User: The target is a phosphoesterase from Actinomycetota.

Target sequence: MKRIDIISDTHGRLSRALLAEIKGADLVIHAGDLTSEADWDMLQNYGPIKAVLGNNDSFYNYDPPLKRLNTFEYEGLVFAVSHYREDLPVGAIDVGVCGHTHRARVAEQGRCLVVNPGSATSPRDSAKPSIARMYVEDGKVVSVDILRIASAWE

Starting minibinder: QLTRTFTVRLPDGREVTVTVTVSRENGRYYSIVEITAPSPEALNAAYRASRADREAFRAEAERELDQ

Predicted structure:
């Protein structure tokens, strides 16, 4: 069984607590609006990571570079990550990951599971900051949960 | 873990501190960079300006942590 931690819309505010929470994931996904080259560089140390550009990422020089859509296979599943939900190729994938809204949501669209982790730093759904945690095994999603994490950084 | 703080002077004369913490856990190195700056632009400028110092410290810290 593999653990995937999904975060988004961190807006330059990665914290020690957030990094500690995702530590030990087998894969980290970031659905955009990083708005910090330092945060991107720090995330490289927290596992294999897949990420995309969000609407506020235009003026940053990320290394390795990021695109607006990231499609990949992992543990027998086809994933796509896009900051905007409407840009996910849901007919061609098993798992879609998006962000932008700062509102956590897990929904099925046909056979595709679509996950928005909400904002790990700036939620808009009147709740604490959130991440999504997914477990996969034998080419299947075993579970996906929205985890509310401590706020009050900076 | 090892921690070092750098002072960076921005073009507008303001000083920004950049704090780097390096740790090792389960054979893997982690680096945390903390910058308090008045804007995203100032934060990125301080991050870019501190690169040589941060890279030198990280290499030093990794050698120390291997012992």

Advisor: All the structures discussed here, and every gain, loss or lack of change in binding, are computational estimates rather than measurements.

User: What does Glu34Asn do, in the binder's third strand?

Advisor: It is predicted to weaken binding. Glu34 lies against the target's Arg16 and forms a salt bridge with it, whereas the mutant cannot be placed on the target with confidence. Asparagine is shorter and neutral, so the loss of charge pairing is a likely cause. The starting sequence remains the working design.

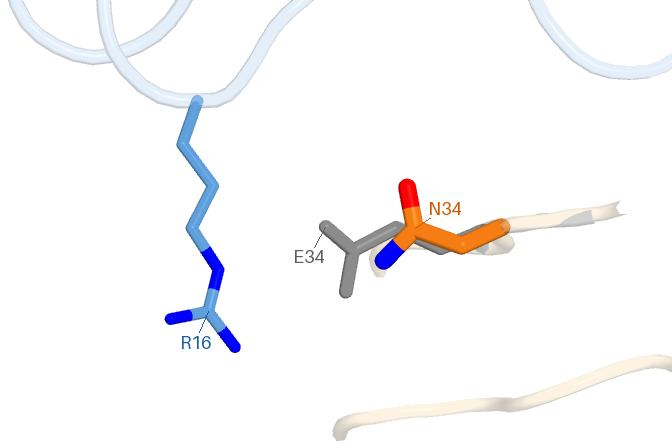
Glu34Asn beside the target's Arg16, with the old side chain in gray, the new one in orange and target residues in blue. Throughout, dashed lines are the polar contacts of just the one model drawn; a bond that most other predictions lack is treated as absent in the text.

User: What about Tyr47His, in the binder's helix?

Advisor: This mutant scores below the working design. Tyr47 rests on the target's Glu37, Ala38 and Asp41 and hydrogen-bonds to Asp41. With histidine, no reliable binding arrangement emerges. The smaller, more polar ring may be unable to cover that stretch of target helix, and tyrosine stays.

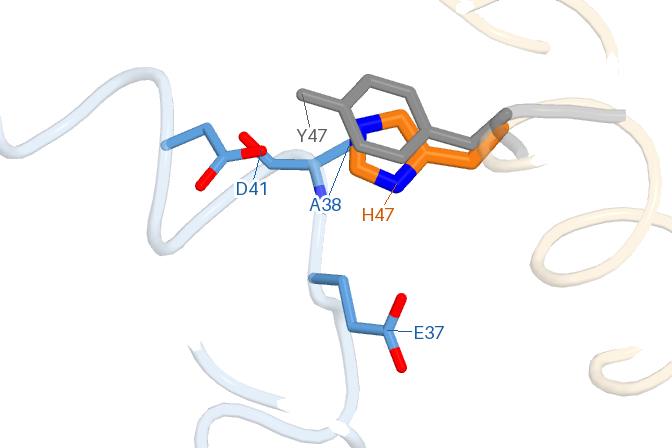
Tyr47His laid onto the earlier design's pose, with the target's Glu37, Ala38 and Asp41.

User: And Arg14Ala, in the second strand?

Advisor: The predicted effect is negative. Arg14 has no consistent contact with the target, yet the mutant's placement becomes uncertain. The contacts do not explain this result, and the arginine is retained.

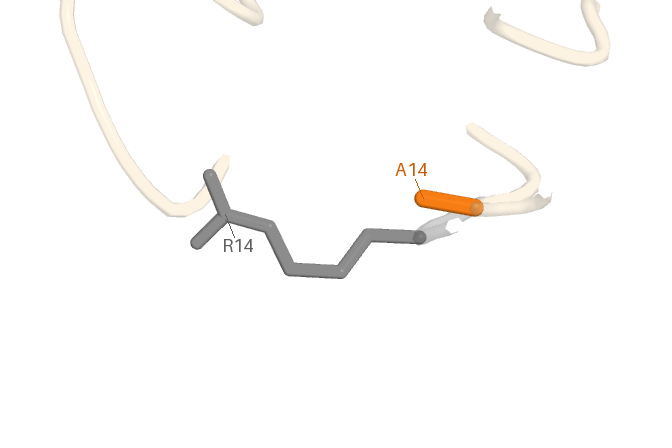
Arg14Ala, with no target residue close enough to be drawn.

User: How does Pro40Lys fare, near the start of the helix?

Advisor: It is predicted to improve binding. Proline only grazes the target's Tyr60, while lysine hydrogen-bonds to the backbone of the target's His11 and to Thr35, and also lies against Thr35. Its long, flexible side chain apparently delivers a hydrogen-bond donor to loops that proline cannot engage. Lys40 joins the working design.

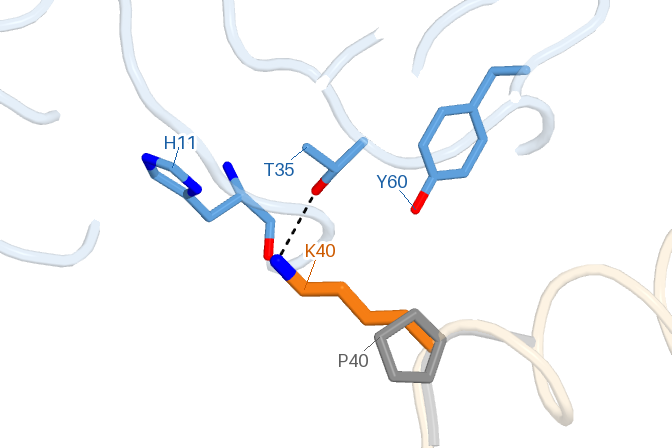
Pro40Lys with the target's His11, Thr35 and Tyr60.

User: What happens with Ser31Pro, in the third strand?

Advisor: It is predicted to strengthen binding greatly. Serine only brushes the target's Met42 and Asn45, whereas proline sits against Asn45. Proline often disrupts strands, but here its ring may offer a better packing surface and hold the backbone in a suitable shape. That is an inference, since the contact change is modest for so large an effect. Pro31 is carried forward alongside Lys40.

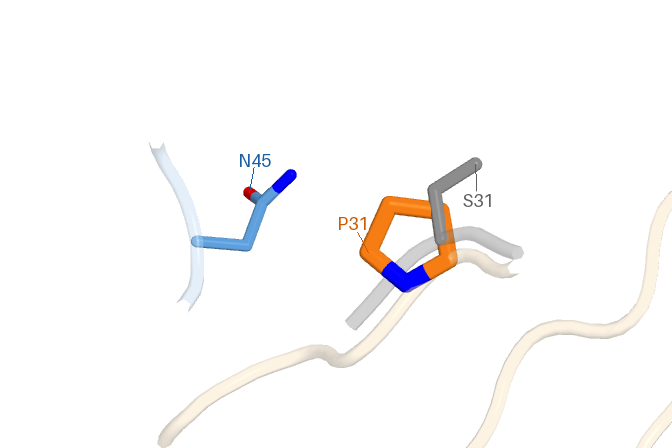
Ser31Pro next to the target's Asn45.

User: What is the effect of Arg48Tyr, in the helix?

Advisor: The mutant scores far below the working design. Arg48 forms a salt bridge with the target's Glu37, which tyrosine replaces with a hydrogen bond and packing. The binder's Asn44 also loses a hydrogen bond to Glu37 and its packing on Glu37 and Tyr60. A new backbone hydrogen bond between the binder's Pro31 and the target's Tyr46 does not make up for this. The ring probably both sacrifices charge pairing and disturbs its neighbor, so Arg48 stays.

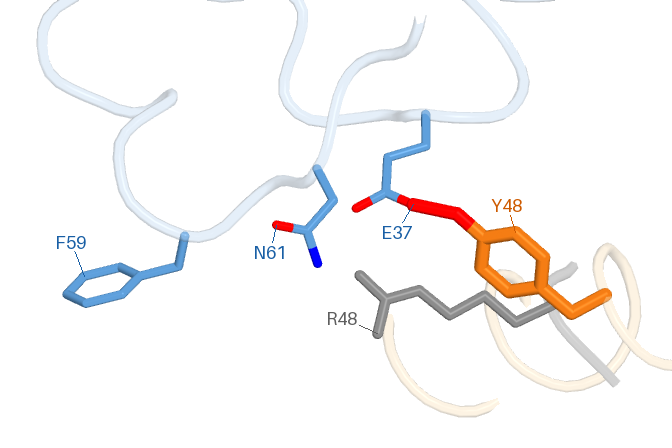
Arg48Tyr with the target's Glu37, Phe59 and Asn61.

User: And Arg58Ser, farther along the helix?

Advisor: Predicted binding is essentially unchanged. Arg58 hydrogen-bonds to the target's Asn45, and serine makes no lasting contact, but the binder's Tyr30 gains packing against Asn45. Either that compensates or the hydrogen bond contributes little. The working design keeps Arg58.

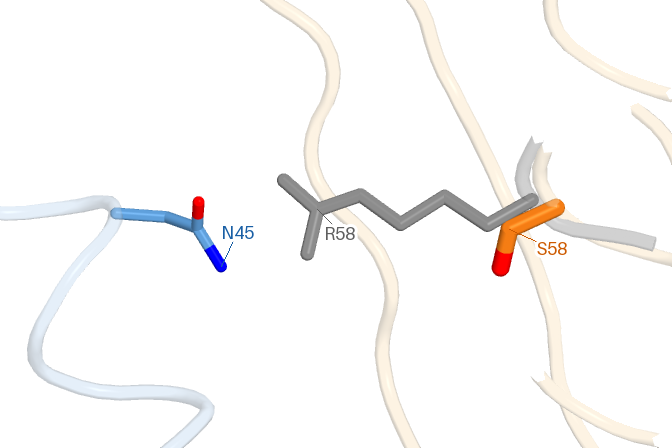
Arg58Ser near the target's Asn45.

User: What does Val33Asp do, in the third strand?

Advisor: It is predicted to impair binding severely. Val33 has only a glancing contact with the target's Met42, but the mutant has no dependable position on the target. Valine suits strands and nonpolar surroundings, while aspartate suits neither, so the damage may involve the binder's own fold. The mutation is discarded.

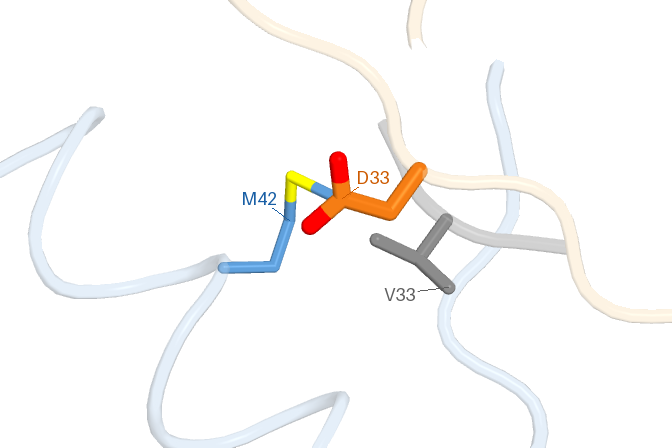
Val33Asp near the target's Met42.

User: How does Tyr47Phe compare?

Advisor: It scores below the working design. Phenylalanine still covers the target's Glu37, Ala38 and Asp41, but has no hydroxyl to hydrogen-bond to Asp41. The binder's Arg54 gains a salt bridge with Asp41 without making up the difference. Together with the histidine mutant, this suggests that the site favors a full-sized ring with a hydroxyl at its tip. Tyr47 remains.

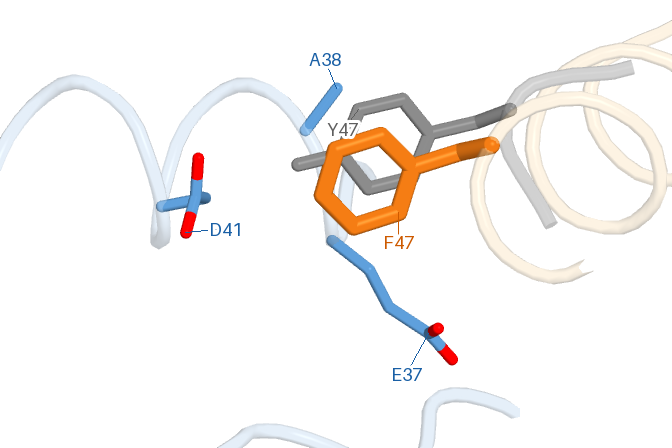
Tyr47Phe with the target's Glu37, Ala38 and Asp41.

User: What about Arg28Tyr, early in the third strand?

Advisor: This mutation is predicted to weaken binding. Arg28 hydrogen-bonds to the backbone of the target's Asn45, while tyrosine finds no stable contact. Arginine's flexible chain can probably aim a donor at the backbone carbonyl in a way that a rigid ring cannot, and it is kept.

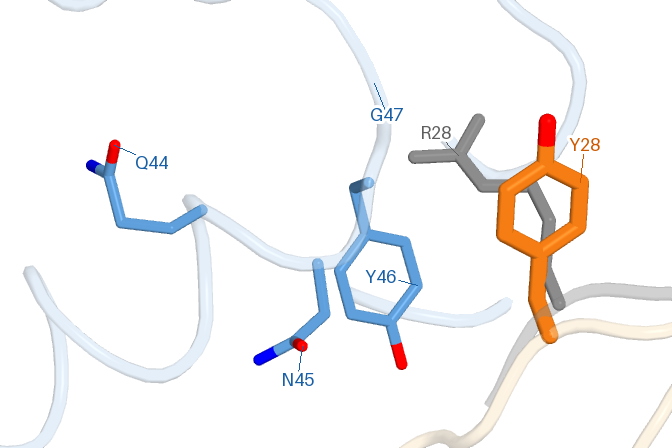
Arg28Tyr with the target's Gln44, Asn45, Tyr46 and Gly47.

User: And Thr21Tyr, in the second strand?

Advisor: Its predicted effect is negative. Thr21 hydrogen-bonds to the target's Arg16, and tyrosine does the same while adding packing against that residue. The contacts alone therefore do not account for the decline, and extra contact is no guarantee of a better design. Threonine stays.

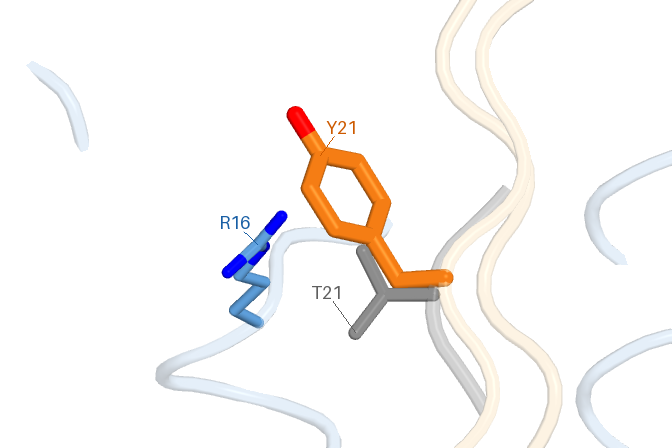
Thr21Tyr beside the target's Arg16.

User: What happens with Lys40Tyr?

Advisor: It is predicted to impair binding sharply. Lysine's hydrogen bonds to the target's His11 backbone and Thr35 disappear, along with its packing on Thr35. Tyrosine merely skims the target's Tyr60, much as the original proline does. Size alone seems insufficient here, and a flexible, positively charged donor appears to fit best. The working design retains Lys40.

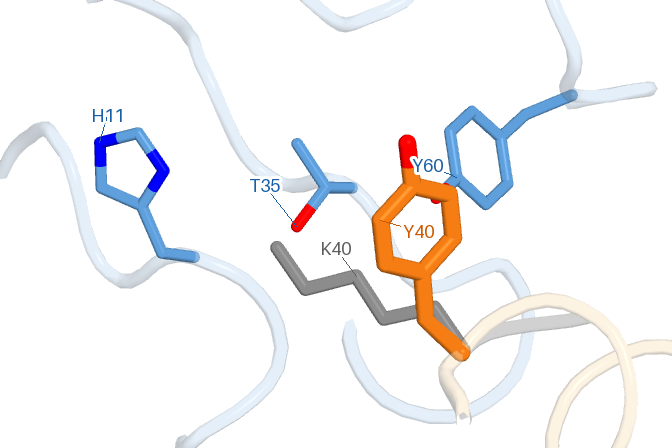
Lys40Tyr with the target's His11, Thr35 and Tyr60.

User: How does Leu43Ala fare, in the helix?

Advisor: It scores above the working design. Leucine makes only marginal contact with the target's Ser36, and alanine has no persistent contact, so no new interaction explains the gain. Alanine favors helices, and trimming this side chain might let its neighbors settle against the target more easily. Ala43 is adopted, joining Pro31 and Lys40.

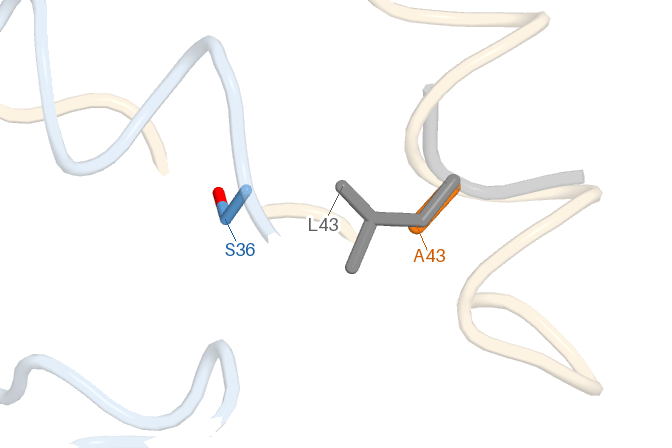
Leu43Ala near the target's Ser36.

User: What does Ile32Leu do, in the third strand?

Advisor: The predicted effect is neutral. Isoleucine nestles against the target's Arg16, Leu19 and Met42, while leucine keeps only the Arg16 contact. The binder's Thr21 also loses its hydrogen bond to Arg16. The site seems to tolerate a similar hydrophobic side chain despite those losses, but with no gain, Ile32 stays.

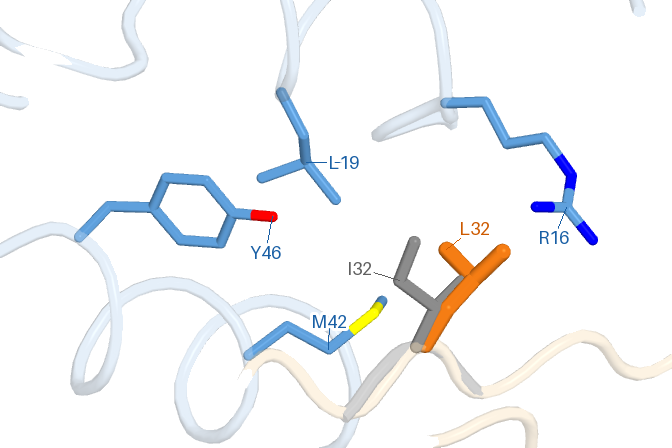
Ile32Leu with the target's Arg16, Leu19, Met42 and Tyr46.

User: And Tyr29Phe, in the same strand?

Advisor: This mutant scores about level with the working design. Either ring only brushes the target's Asn45, suggesting that the hydroxyl contributes little here, unlike that of the binder's Tyr47. Tyr29 is left in place.

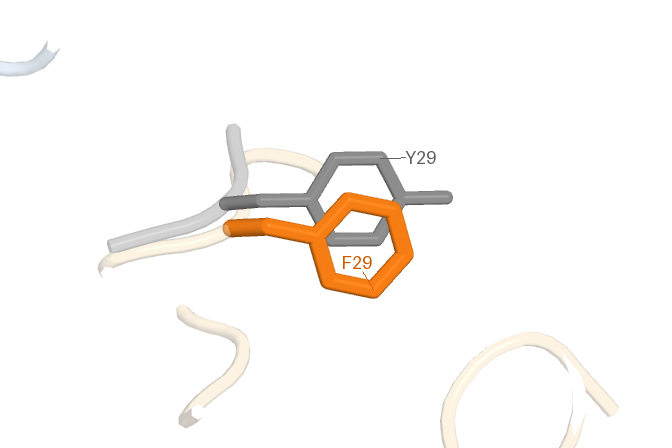
Tyr29Phe, with no target residue near enough to be drawn.

User: What is the effect of Asn44Asp, in the helix?

Advisor: It is predicted to weaken binding. Asn44 hydrogen-bonds to the backbone and side chain of the target's Glu37 and lies against Glu37 and Tyr60. Aspartate retains only a faint contact with Tyr60. The binder's Lys40 also shifts, trading its hydrogen bonds to the His11 backbone and the Thr35 side chain for ones to the Thr35 backbone and Tyr60. Replacing an amide donor with a negative charge probably makes Glu37 a repulsive neighbor. Asn44 is kept.

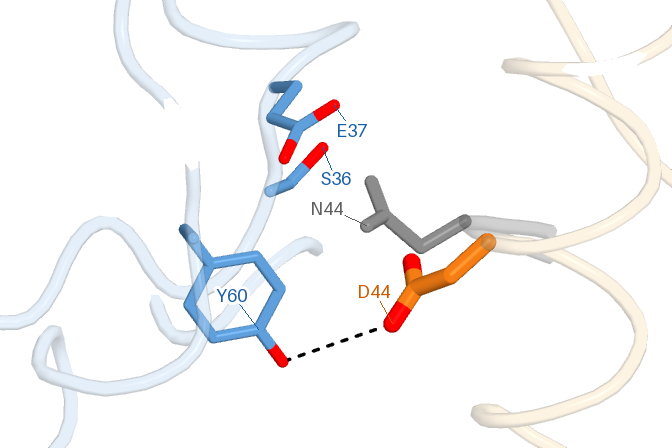
Asn44Asp with the target's Ser36, Glu37 and Tyr60.

User: What about Tyr29Glu?

Advisor: The predicted effect is negative. Glutamate grazes the target's Asn45 just as tyrosine does, but the binder's Arg58 loses its hydrogen bond to Asn45. That may not be the whole cause, since Arg58Ser loses the same bond with little effect. Because phenylalanine is tolerated, an aromatic ring at position 29 may help support the binder's local structure. The working design keeps tyrosine.

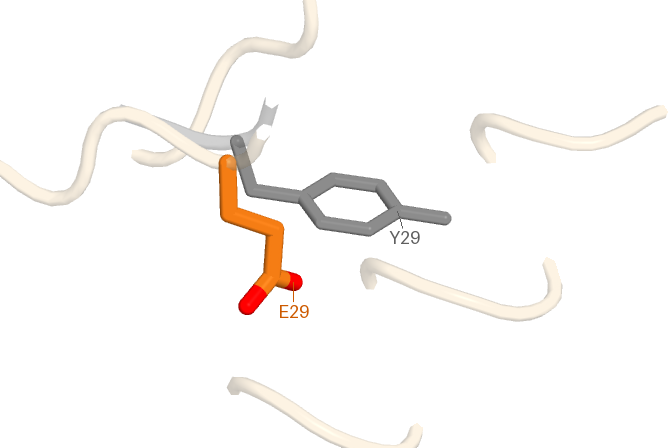
Tyr29Glu, with no target residue close enough to be shown.

User: And Glu25Asp, in the second strand?

Advisor: It makes little difference to predicted binding. Glu25 forms a salt bridge with the target's Lys23, and aspartate preserves it while also packing against that lysine. Side-chain length appears flexible as long as the charge pairing survives. Glu25 is retained.

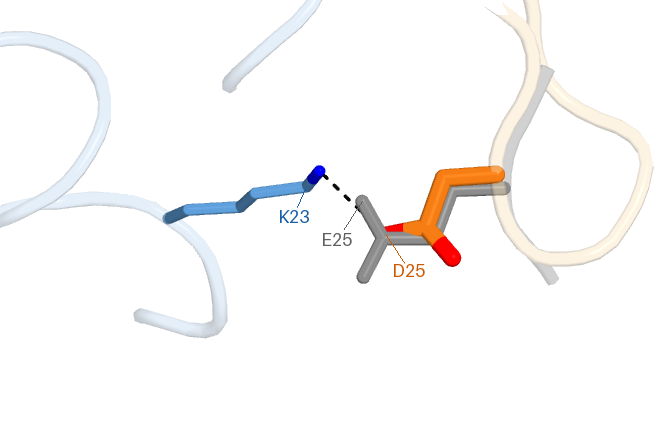
Glu25Asp beside the target's Lys23.

User: Which design comes out best overall?

Advisor: The one carrying Ser31Pro/Pro40Lys/Leu43Ala. It scores far above the starting design, and its interface is predicted with confidence.

Final sequence: QLTRTFTVRLPDGREVTVTVTVSRENGRYYPIVEITAPSKEAANAAYRASRADREAFRAEAERELDQ

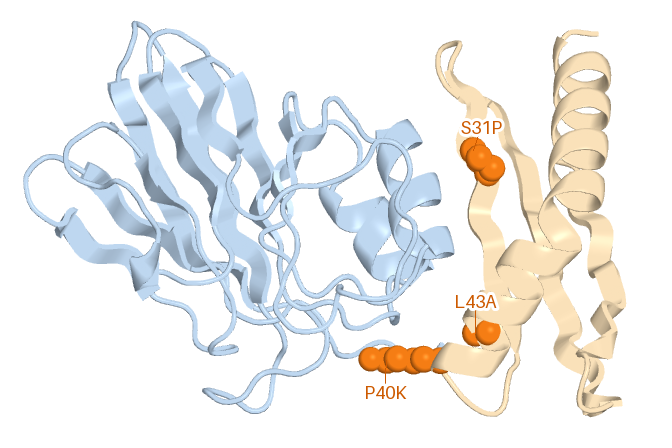
The whole final complex, with the target in pale blue, the binder in pale orange and the side chains that differ from the start as orange spheres.

User: What does this target want from a binder?

Advisor: On the binder's helix, the predictions favor hydrogen-bond donors and positive charge facing the target's acidic patch and nearby loops. Lys40 reaches the target's His11 and Thr35, Asn44 and Arg48 engage Glu37, and Tyr47 supplies both a ring over Glu37, Ala38 and Asp41 and a hydroxyl for Asp41. A small alanine is preferred to leucine at binder position 43.

On the binder's strands, they favor acidic residues opposite the target's basic ones: Glu34 for Arg16, and glutamate or aspartate at position 25 for Lys23. The binder's Pro31 and Arg28 engage the target's Asn45, Tyr30 lies on Lys23 and Tyr46, and Thr21 offers Arg16 a compact polar partner. Position 32 takes isoleucine or leucine, with isoleucine also reaching the target's Leu19 and Met42. The binder's Arg14, Val33 and an aromatic ring at 29 are worth preserving despite little direct contact, while Arg58 appears replaceable.

The predictions argue against tyrosine at binder positions 21, 28, 40 and 48, against negative charge at 29, 33 and 44, and against giving up the charge of Glu34 or the hydroxyl-bearing ring of Tyr47.